# Designing a nanobody against a HicB-like antitoxin

The target is a bacterial protein containing a HicB-like antitoxin domain: MKIEYPAIFDPADEGGYTITFSDFPEAISEGDTIEEANYNAIEVLDLTLKSRMEDNEIIPLPHSESGGNVHMIAPDVNIQAALLVKLNRGDRKFSDLARTLGTSWPAVSRLEDPKHWPSLRQLDKIAAALGKRLVLSLE

The starting binder is a nanobody of 116 residues: QLQLVESGGGLVQAGGSLRLSCTASGSTLWMGWFRQGPGKEREFVAVILVKSGETYYVDSVKGRFTISRDNAKNTLYLQMNSLKSEDTAVYYCAAISKDDLRRRYWGKGTRVTVSS

Backbone model:
Amino acid sequence: MKIEYPAIFDPADEGGYTITFSDFPEAISEGDTIEEANYNAIEVLDLTLKSRMEDNEIIPLPHSESGGNVHMIAPDVNIQAALLVKLNRGDRKFSDLARTLGTSWPAVSRLEDPKHWPSLRQLDKIAAALGKRLVLSLE
Amino acid sequence: QLQLVESGGGLVQAGGSLRLSCTASGSTLWMGWFRQGPGKEREFVAVILVKSGETYYVDSVKGRFTISRDNAKNTLYLQMNSLKSEDTAVYYCAAISKDDLRRRYWGKGTRVTVSS
Repeated sequence: MKIEYPAIFDPADEGGYTITFSDFPEAISEGDTIEEANYNAIEVLDLTLKSRMEDNEIIPLPHSESGGNVHMIAPDVNIQAALLVKLNRGDRKFSDLARTLGTSWPAVSRLEDPKHWPSLRQLDKIAAALGKRLVLSLE
Repeated sequence: QLQLVESGGGLVQAGGSLRLSCTASGSTLWMGWFRQGPGKEREFVAVILVKSGETYYVDSVKGRFTISRDNAKNTLYLQMNSLKSEDTAVYYCAAISKDDLRRRYWGKGTRVTVSS
């Protein structure tokens, strides 16, 4: 699973771009240049995901989309890590994963906190407990 | 520290109108409205982009609600027409500061009750 969401960068009448996300109606921003639009798209996506996760709102599954104005946006790595755990855990209980890992359920639940920065060892262990393999890349 | 102060909530009959206001203490990139109905999760209602003036709405309010901004007063408005009982909620002003894109700021909320 790759944590990224499609954004639409539409040219604005006054110049620059308007940024929207089909998966997150509240994730709307703008930028004067393509570079600023990319930066602002990441920031508004980060804010939206943090807010939804803090309020236990639904997070749509990541998906790919193509199109002339489509830009695939990944949130900051701490949010990516939290969402990888959250979306692969699904309906499993934290207590069940904690038992498998030999740790407490609060320690497991903190891996879904978007403000938490887990170690690579923690991510590797939770991925194995979920029956998954952690794969890292630079793009 | 952006501060947001809402006003204009109240009791209104179905089919009626109400205008909400939100005054911001500083520069914003984005201003918008969210609402939380009884026993429901908070949901997005509308947003205005401060630079372009572009507006976006959740589908359930399109054609009934109008978001606008008075730049001179640094004030956001939500004109709510043709109100329905399902619009009953606490309405929250929200903003993203131009100076701190990492934080979304929230008002305390203003209650809107639509009676049948």

The target site includes strand residues Thr18, Thr20 and Ile28 to Glu30, helical residues such as Glu43, Leu47, Thr48, Ser51 and Asp55, and loop residues such as Pro25, Glu26 and Asp32. It thus mixes acidic groups with hydrophobic patches. Numbering runs sequentially along each chain, without an antibody scheme.

Nothing here is measured; every structure and outcome is a prediction. Each variant makes replacements in the best binder so far, called the reference, which is initially the starting design.

1. In p.Trp30Ala/p.Lys51Ser/p.Arg102His, the outgoing tryptophan hydrogen-bonds to the backbone of target Ile28, the lysine contacts target Glu30 and Asp32, and the arginine grazes target Glu43 and Leu47. If built, would this variant beat the reference? Probably not; it is predicted to fall short. No reliable pose emerges. Losing the tryptophan's hydrogen bond or the lysine's salt bridge to Asp32 could be responsible.

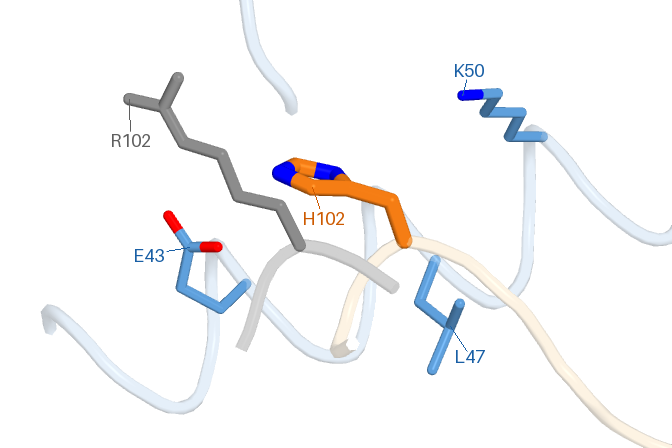
The replacement p.Arg102His, with the old side chain gray, the new one orange, and target Glu43, Leu47 and Lys50 blue. Only one of the repeated predictions is pictured each time, with dashes for its possible hydrogen bonds; a bond that most other predictions lack is treated as absent in the text.

2. Binder Leu49 rests against target Ile28, Ser29 and Glu30, Lys51 pairs with target Asp32, and Arg104 hydrogen-bonds to target Thr48. Is p.Leu49Ile/p.Lys51Glu/p.Arg104Tyr a poorer binder than the reference? Yes, a far poorer one in the prediction. Its contacts are uncertain, but a glutamate at position 51 would plausibly repel target Glu30 and Asp32.

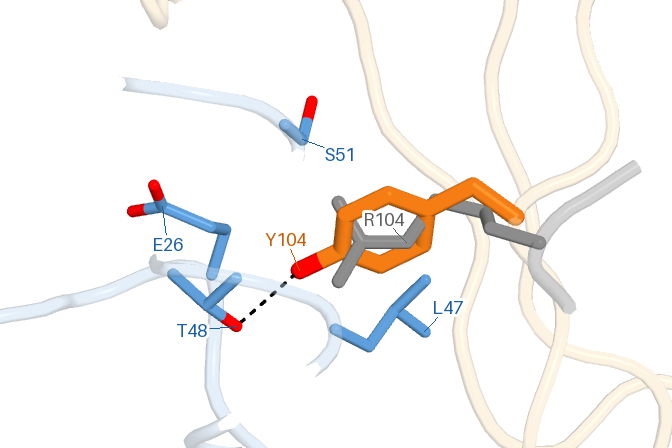
The replacement p.Arg104Tyr beside target Glu26, Leu47, Thr48 and Ser51.

3. Consider p.Ser52Thr/p.Tyr56Phe/p.Arg102Gly. The serine hydrogen-bonds to target Glu30, the tyrosine covers target Thr18, Thr20 and Ile28, and the arginine brushes target Glu43 and Leu47. Does the change raise, lower or preserve binding? It sharply lowers predicted binding. No dependable contacts explain this, though two replacements are conservative, while glycine removes a positive charge near an acidic surface and may slacken the loop.

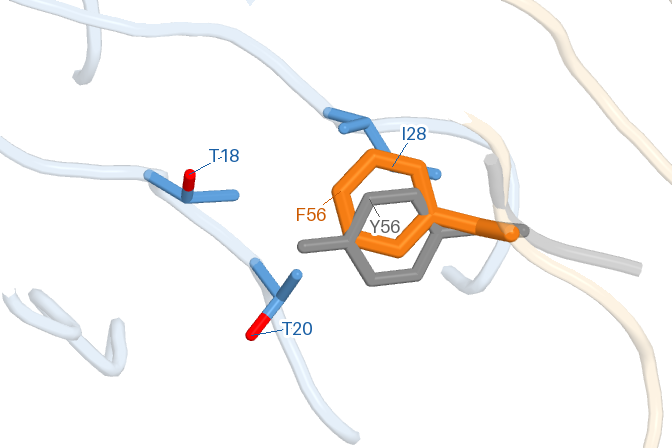
The replacement p.Tyr56Phe beside target Thr18, Thr20 and Ile28.

4. The variant p.Leu49Tyr/p.Lys51Thr alters the leucine lying along target Ile28 to Glu30 and the lysine paired with target Asp32. Would you expect it to hold the target more firmly than the reference does? The model says less firmly, and settles on no clear pose. Threonine cannot form the salt bridge, and tyrosine may be too bulky for the leucine's place.

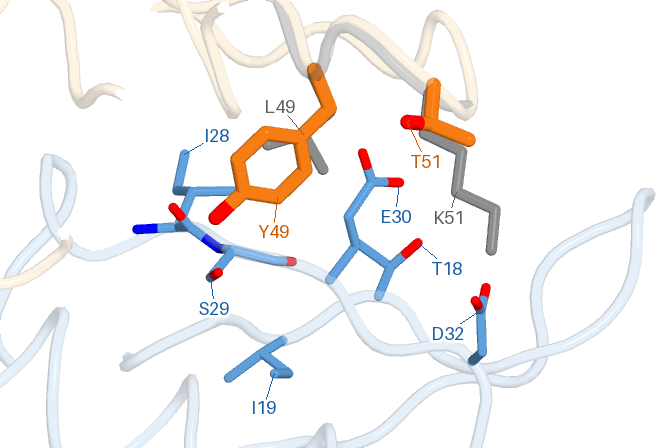
The replacements p.Leu49Tyr/p.Lys51Thr laid onto the reference pose, near target Ile28, Ser29, Glu30 and Asp32.

5. Binder Ile96 sits against target Leu47, while Arg102 lightly touches target Glu43 and Leu47. How should p.Ile96Thr/p.Arg102His rank against the reference? Far below it in predicted binding. The pose is unresolved, but threonine would put a polar group at a hydrophobic contact, and histidine would give up most of the positive charge.

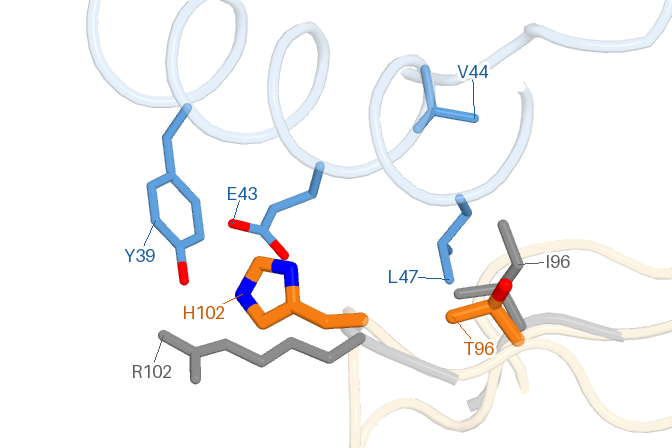
The replacements p.Ile96Thr/p.Arg102His laid onto the reference pose, near target Tyr39, Glu43, Val44 and Leu47.

6. Binder Lys51 and Ser52 both hydrogen-bond to target Glu30, the lysine through its backbone, and Ile96 meets target Leu47. In the model, does p.Lys51His/p.Ser52Lys/p.Ile96Met tighten or loosen the complex? It loosens it greatly, leaving no trustworthy pose. A lysine at position 52 may be unable to stand in for one at 51, although the methionine could also contribute.

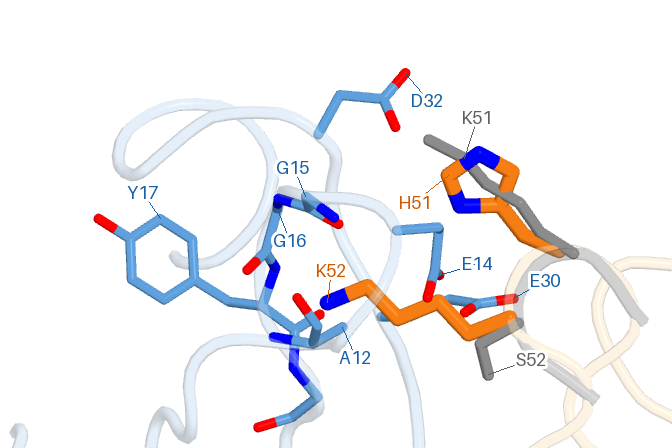
The replacements p.Lys51His/p.Ser52Lys laid onto the reference pose, near target Glu14, Thr18, Glu30 and Asp32.

7. In p.Leu29Tyr/p.Leu49Arg/p.Ser52Asn, the first leucine skims target Ser29 and Glu30, the second lies along target Ile28 to Glu30, and the serine hydrogen-bonds to that glutamate. Would this variant, once built, outdo the reference? Probably not; its computed binding is weaker. Its placement is uncertain, but arginine may suit the hydrophobic target Ile28 poorly, despite the acids nearby.

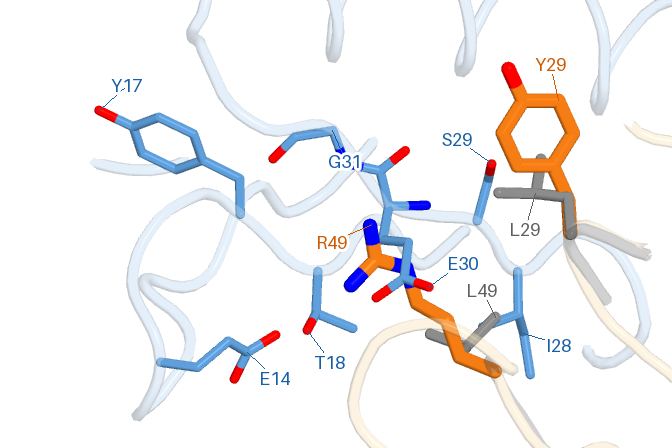
The replacements p.Leu29Tyr/p.Leu49Arg laid onto the reference pose, near target Thr18, Ile28, Ser29 and Glu30.

8. Binder Ile96 contacts target Leu47, and Arg104 hydrogen-bonds to target Thr48. Does p.Ile96Pro/p.Arg104His make a poorer binder than the reference? Yes, it is predicted to be much poorer, with no well-defined pose. Proline may distort the binder's backbone, and histidine may be too short to keep the hydrogen bond.

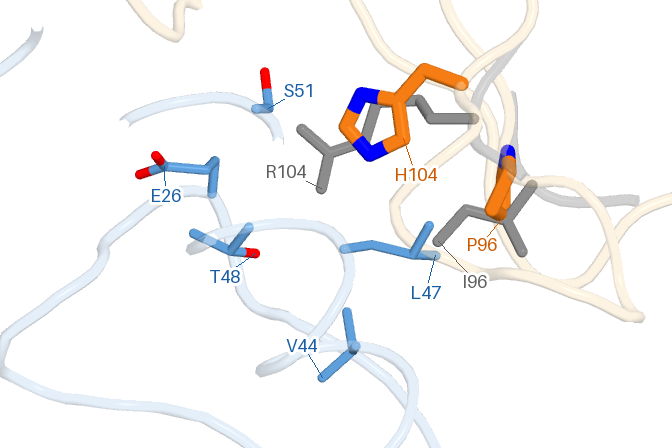
The replacements p.Ile96Pro/p.Arg104His laid onto the reference pose, near target Val44, Leu47, Thr48 and Ser51.

9. Take p.Leu29Phe/p.Leu49Met/p.Ser52Ile. All three outgoing residues meet target Glu30: Leu29 faintly, Leu49 by packing and Ser52 through a hydrogen bond. Does binding rise, fall or hold? It is predicted to fall. New contacts cannot be assigned, but isoleucine lacks the serine's hydroxyl, and flexible methionine may fit the target strand less well than leucine.

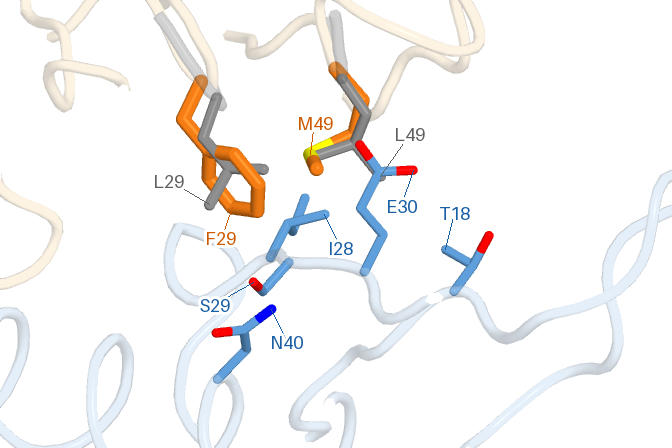
The replacements p.Leu29Phe/p.Leu49Met beside target Ile28, Ser29, Glu30 and Asn40.

10. The pair p.Leu49Ile/p.Lys51Glu replaces the leucine on target Ile28 to Glu30 and the lysine bridging to target Asp32. Do you think the target ends up more firmly bound? Far less firmly, according to the model, which finds no reliable pose. This pair therefore suffices for a large loss without the tyrosine of variant 2. Charge repulsion is a likely cause, though the isoleucine's share is unknown.

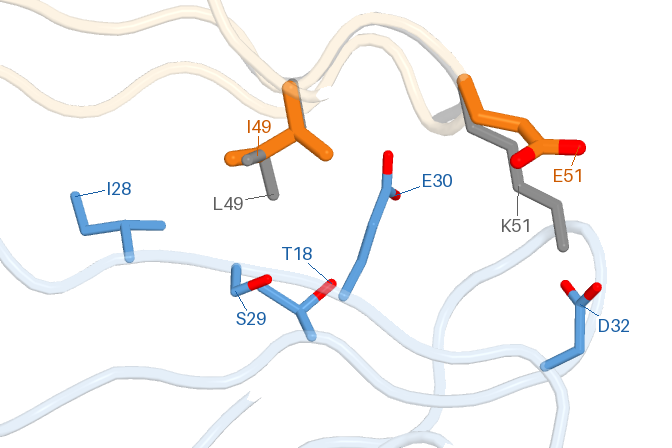
The replacements p.Leu49Ile/p.Lys51Glu laid onto the reference pose, near target Ile28, Ser29, Glu30 and Asp32.

11. Binder Ser52 and Arg104 hydrogen-bond to target Glu30 and Thr48, respectively. Where does p.Ser52Asn/p.Arg104Met rank against the reference? Far below it in computed binding. With the pose in doubt, one can only infer that disturbing both hydrogen bonds costs more than the new side chains return.

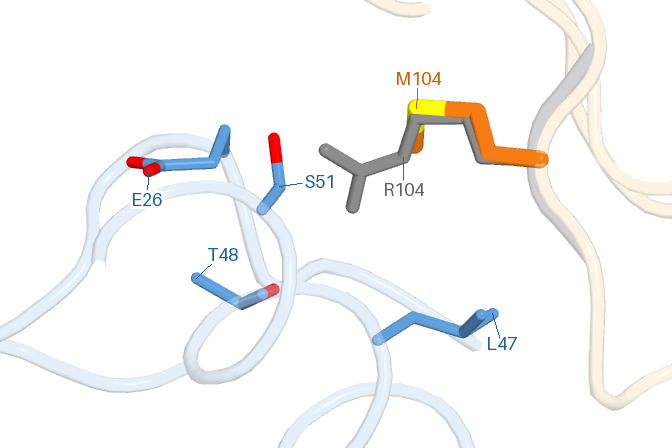
The replacement p.Arg104Met laid onto the reference pose, near target Glu26, Leu47, Thr48 and Ser51.

12. Binder Leu29 skims target Ser29 and Glu30, Arg103 grazes target Leu47, and Arg104 hydrogen-bonds to target Thr48. Does p.Leu29Phe/p.Arg103Lys/p.Arg104Tyr tighten or loosen the modelled complex? It tightens it greatly, and this variant becomes the reference. Phe29 presses against target Ser29 and Glu30, Tyr104 lies against target Leu47 and Ser51, and Lys103 remains marginal. Binder Arg102 also gains a salt bridge to target Asp46. The broad aromatic rings probably improve packing, but no replacement can be credited alone. Each ring appeared in a weaker variant (2 and 9), where its companions may have masked a benefit.

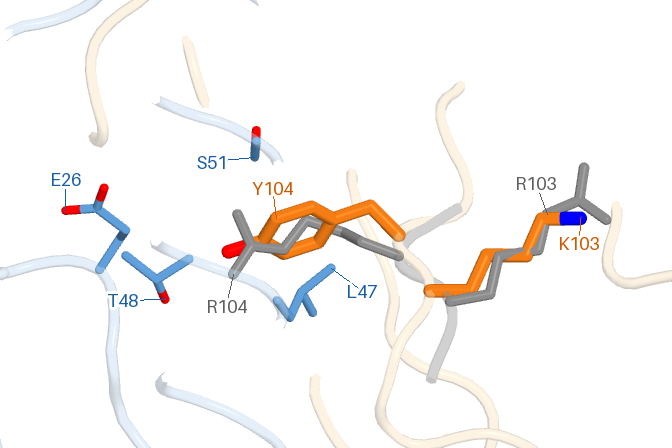
The replacements p.Arg103Lys/p.Arg104Tyr beside target Glu26, Leu47, Thr48 and Ser51.

13. In the new reference, Lys51 pairs with target Asp32, Leu101 leans on target Glu43, and Arg102 forms salt bridges with target Glu43, Asp46 and Asp76. If made, would p.Lys51Tyr/p.Leu101Tyr/p.Arg102His bind better? Probably not; it is predicted to fall far short. No pose is convincing, plausibly because salt bridges disappear from two separate acidic patches.

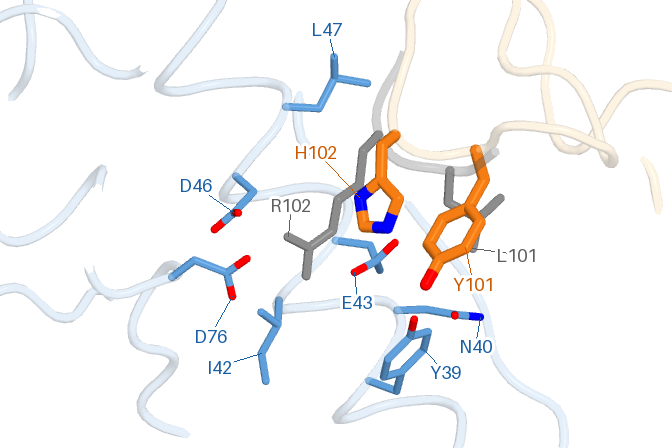
The replacements p.Leu101Tyr/p.Arg102His laid onto the reference pose, near target Glu43, Asp46, Leu47 and Asp76.

14. Binder Tyr56 now hydrogen-bonds to target Thr18 and covers target Thr20 and Ile28, while Arg102 engages the acids around target Asp46. Is p.Tyr56Leu/p.Arg102Tyr a weaker binder than the reference? Yes, far weaker in the model. Its contacts are unresolved, but tyrosine cannot supply the arginine's charge, and leucine cannot keep the hydrogen bond; either loss may matter.

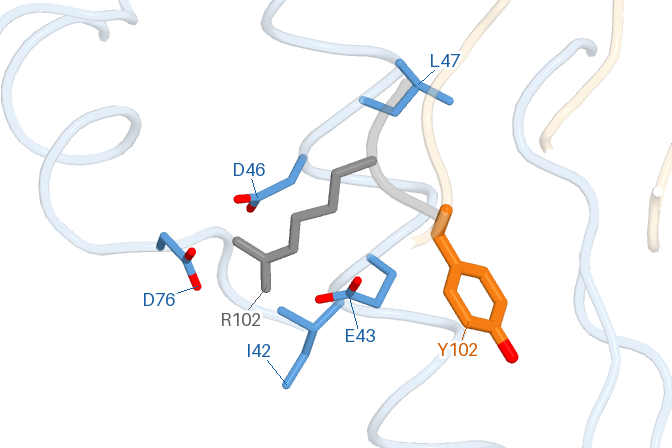
The replacement p.Arg102Tyr laid onto the reference pose, near target Glu43, Asp46, Leu47 and Asp76.

15. Consider p.Ser52Ala/p.Tyr56Lys, which replaces residues that hydrogen-bond to target Glu30 and Thr18, respectively. Does it raise, lower or preserve binding? It raises predicted binding, and both replacements join the reference. Ala52 only brushes target Thr18 and Glu30, while Lys56 lies against target Thr20 and Pro25. Binder Trp30 shifts its hydrogen bond to the backbone of target Glu26 and now rests on target Ile28, and binder Glu41 meets target Asp55. Meanwhile, Phe34 loses its contact with target Glu26, and Leu49 its contact with target Glu30. A smaller residue at 52 may let the interface resettle, and added positive charge may suit the acidic site, but the effects cannot be separated.

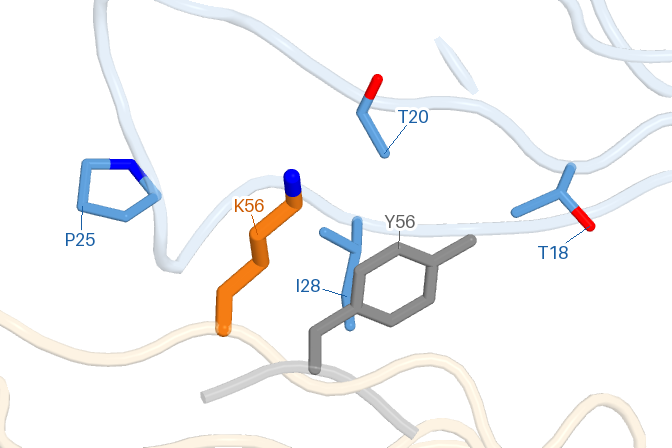
The replacement p.Tyr56Lys beside target Thr18, Thr20, Pro25 and Ile28.

16. Binder Phe29, Val47 and Arg102 now sit against target Ser29, Ile28 and Glu43, respectively. Would you expect p.Phe29Tyr/p.Val47Ile/p.Arg102Asn to grip the target more firmly than the reference? The predicted grip is much weaker, and the pose unclear. The added hydroxyl or the larger isoleucine may crowd a close contact, while asparagine removes the charge at 102.

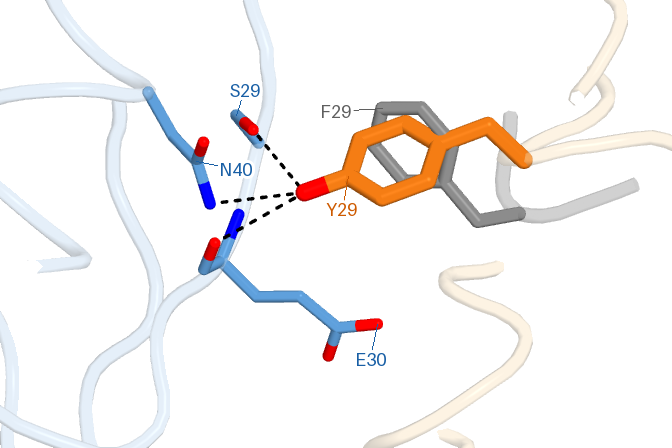
The replacement p.Phe29Tyr beside target Ser29, Glu30 and Asn40.

17. Binder Phe29 touches target Ser29, Lys56 meets target Thr20 and Pro25, and Tyr104 covers target Leu47 and Ser51. How should p.Phe29Leu/p.Lys56Tyr/p.Tyr104Arg, which restores three starting residues, rank against the reference? Far below it in predicted binding, with no dependable pose. The three outgoing residues appear to matter as a group, since keeping Ala52 and Lys103 does not preserve the gain.

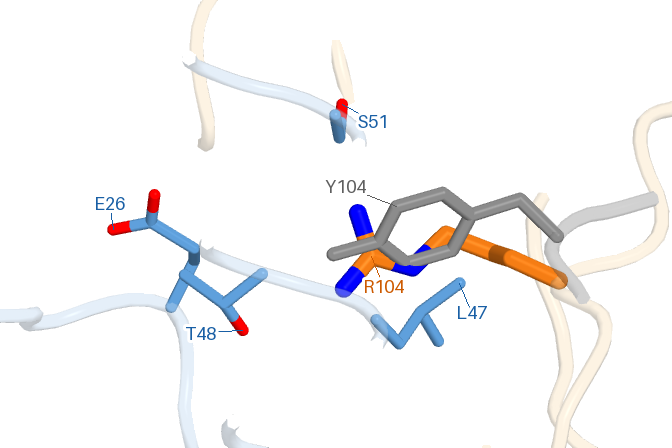
The replacement p.Tyr104Arg beside target Glu26, Leu47, Thr48 and Ser51.

The best design is variant 15, which carries p.Leu29Phe/p.Ser52Ala/p.Tyr56Lys/p.Arg103Lys/p.Arg104Tyr and is predicted to bind far better than the start: QLQLVESGGGLVQAGGSLRLSCTASGSTFWMGWFRQGPGKEREFVAVILVKAGETKYVDSVKGRFTISRDNAKNTLYLQMNSLKSEDTAVYYCAAISKDDLRKYYWGKGTRVTVSS

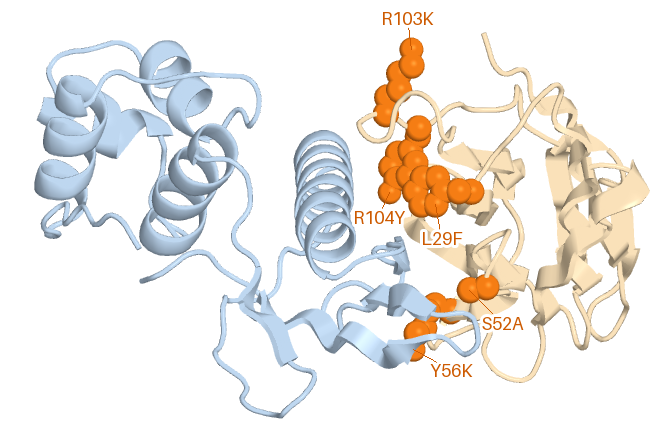
The final complex, with the target pale blue, the binder pale orange, and side chains that differ from the start as orange spheres.

Along the target strand at Ile28 and Ser29, the predictions favor hydrophobic and aromatic side chains, supplied by binder Phe29, Trp30, Val47 and Leu49. They favor similar cover on target Leu47, from Ile96 and Tyr104, and on target Pro25 and Glu26, from Phe44. Around this packing, they favor positive residues facing acids: binder Lys51 at target Asp32, Arg42 at target Asp55, and Arg102 near target Glu43. A small alanine at 52 works together with lysine at 56, even at the cost of hydrogen bonds.

The predictions disfavor every variant that replaces Leu49, Lys51, Ile96 or Arg102, or enlarges residue 52, and both variants with glutamate at 51 fare very poorly. Because the replacements always come in groups, these are patterns and do not prove any single residue's role. On balance, they favor keeping the hydrophobic contacts intact and avoiding lost or reversed positive charge opposite the target's acids.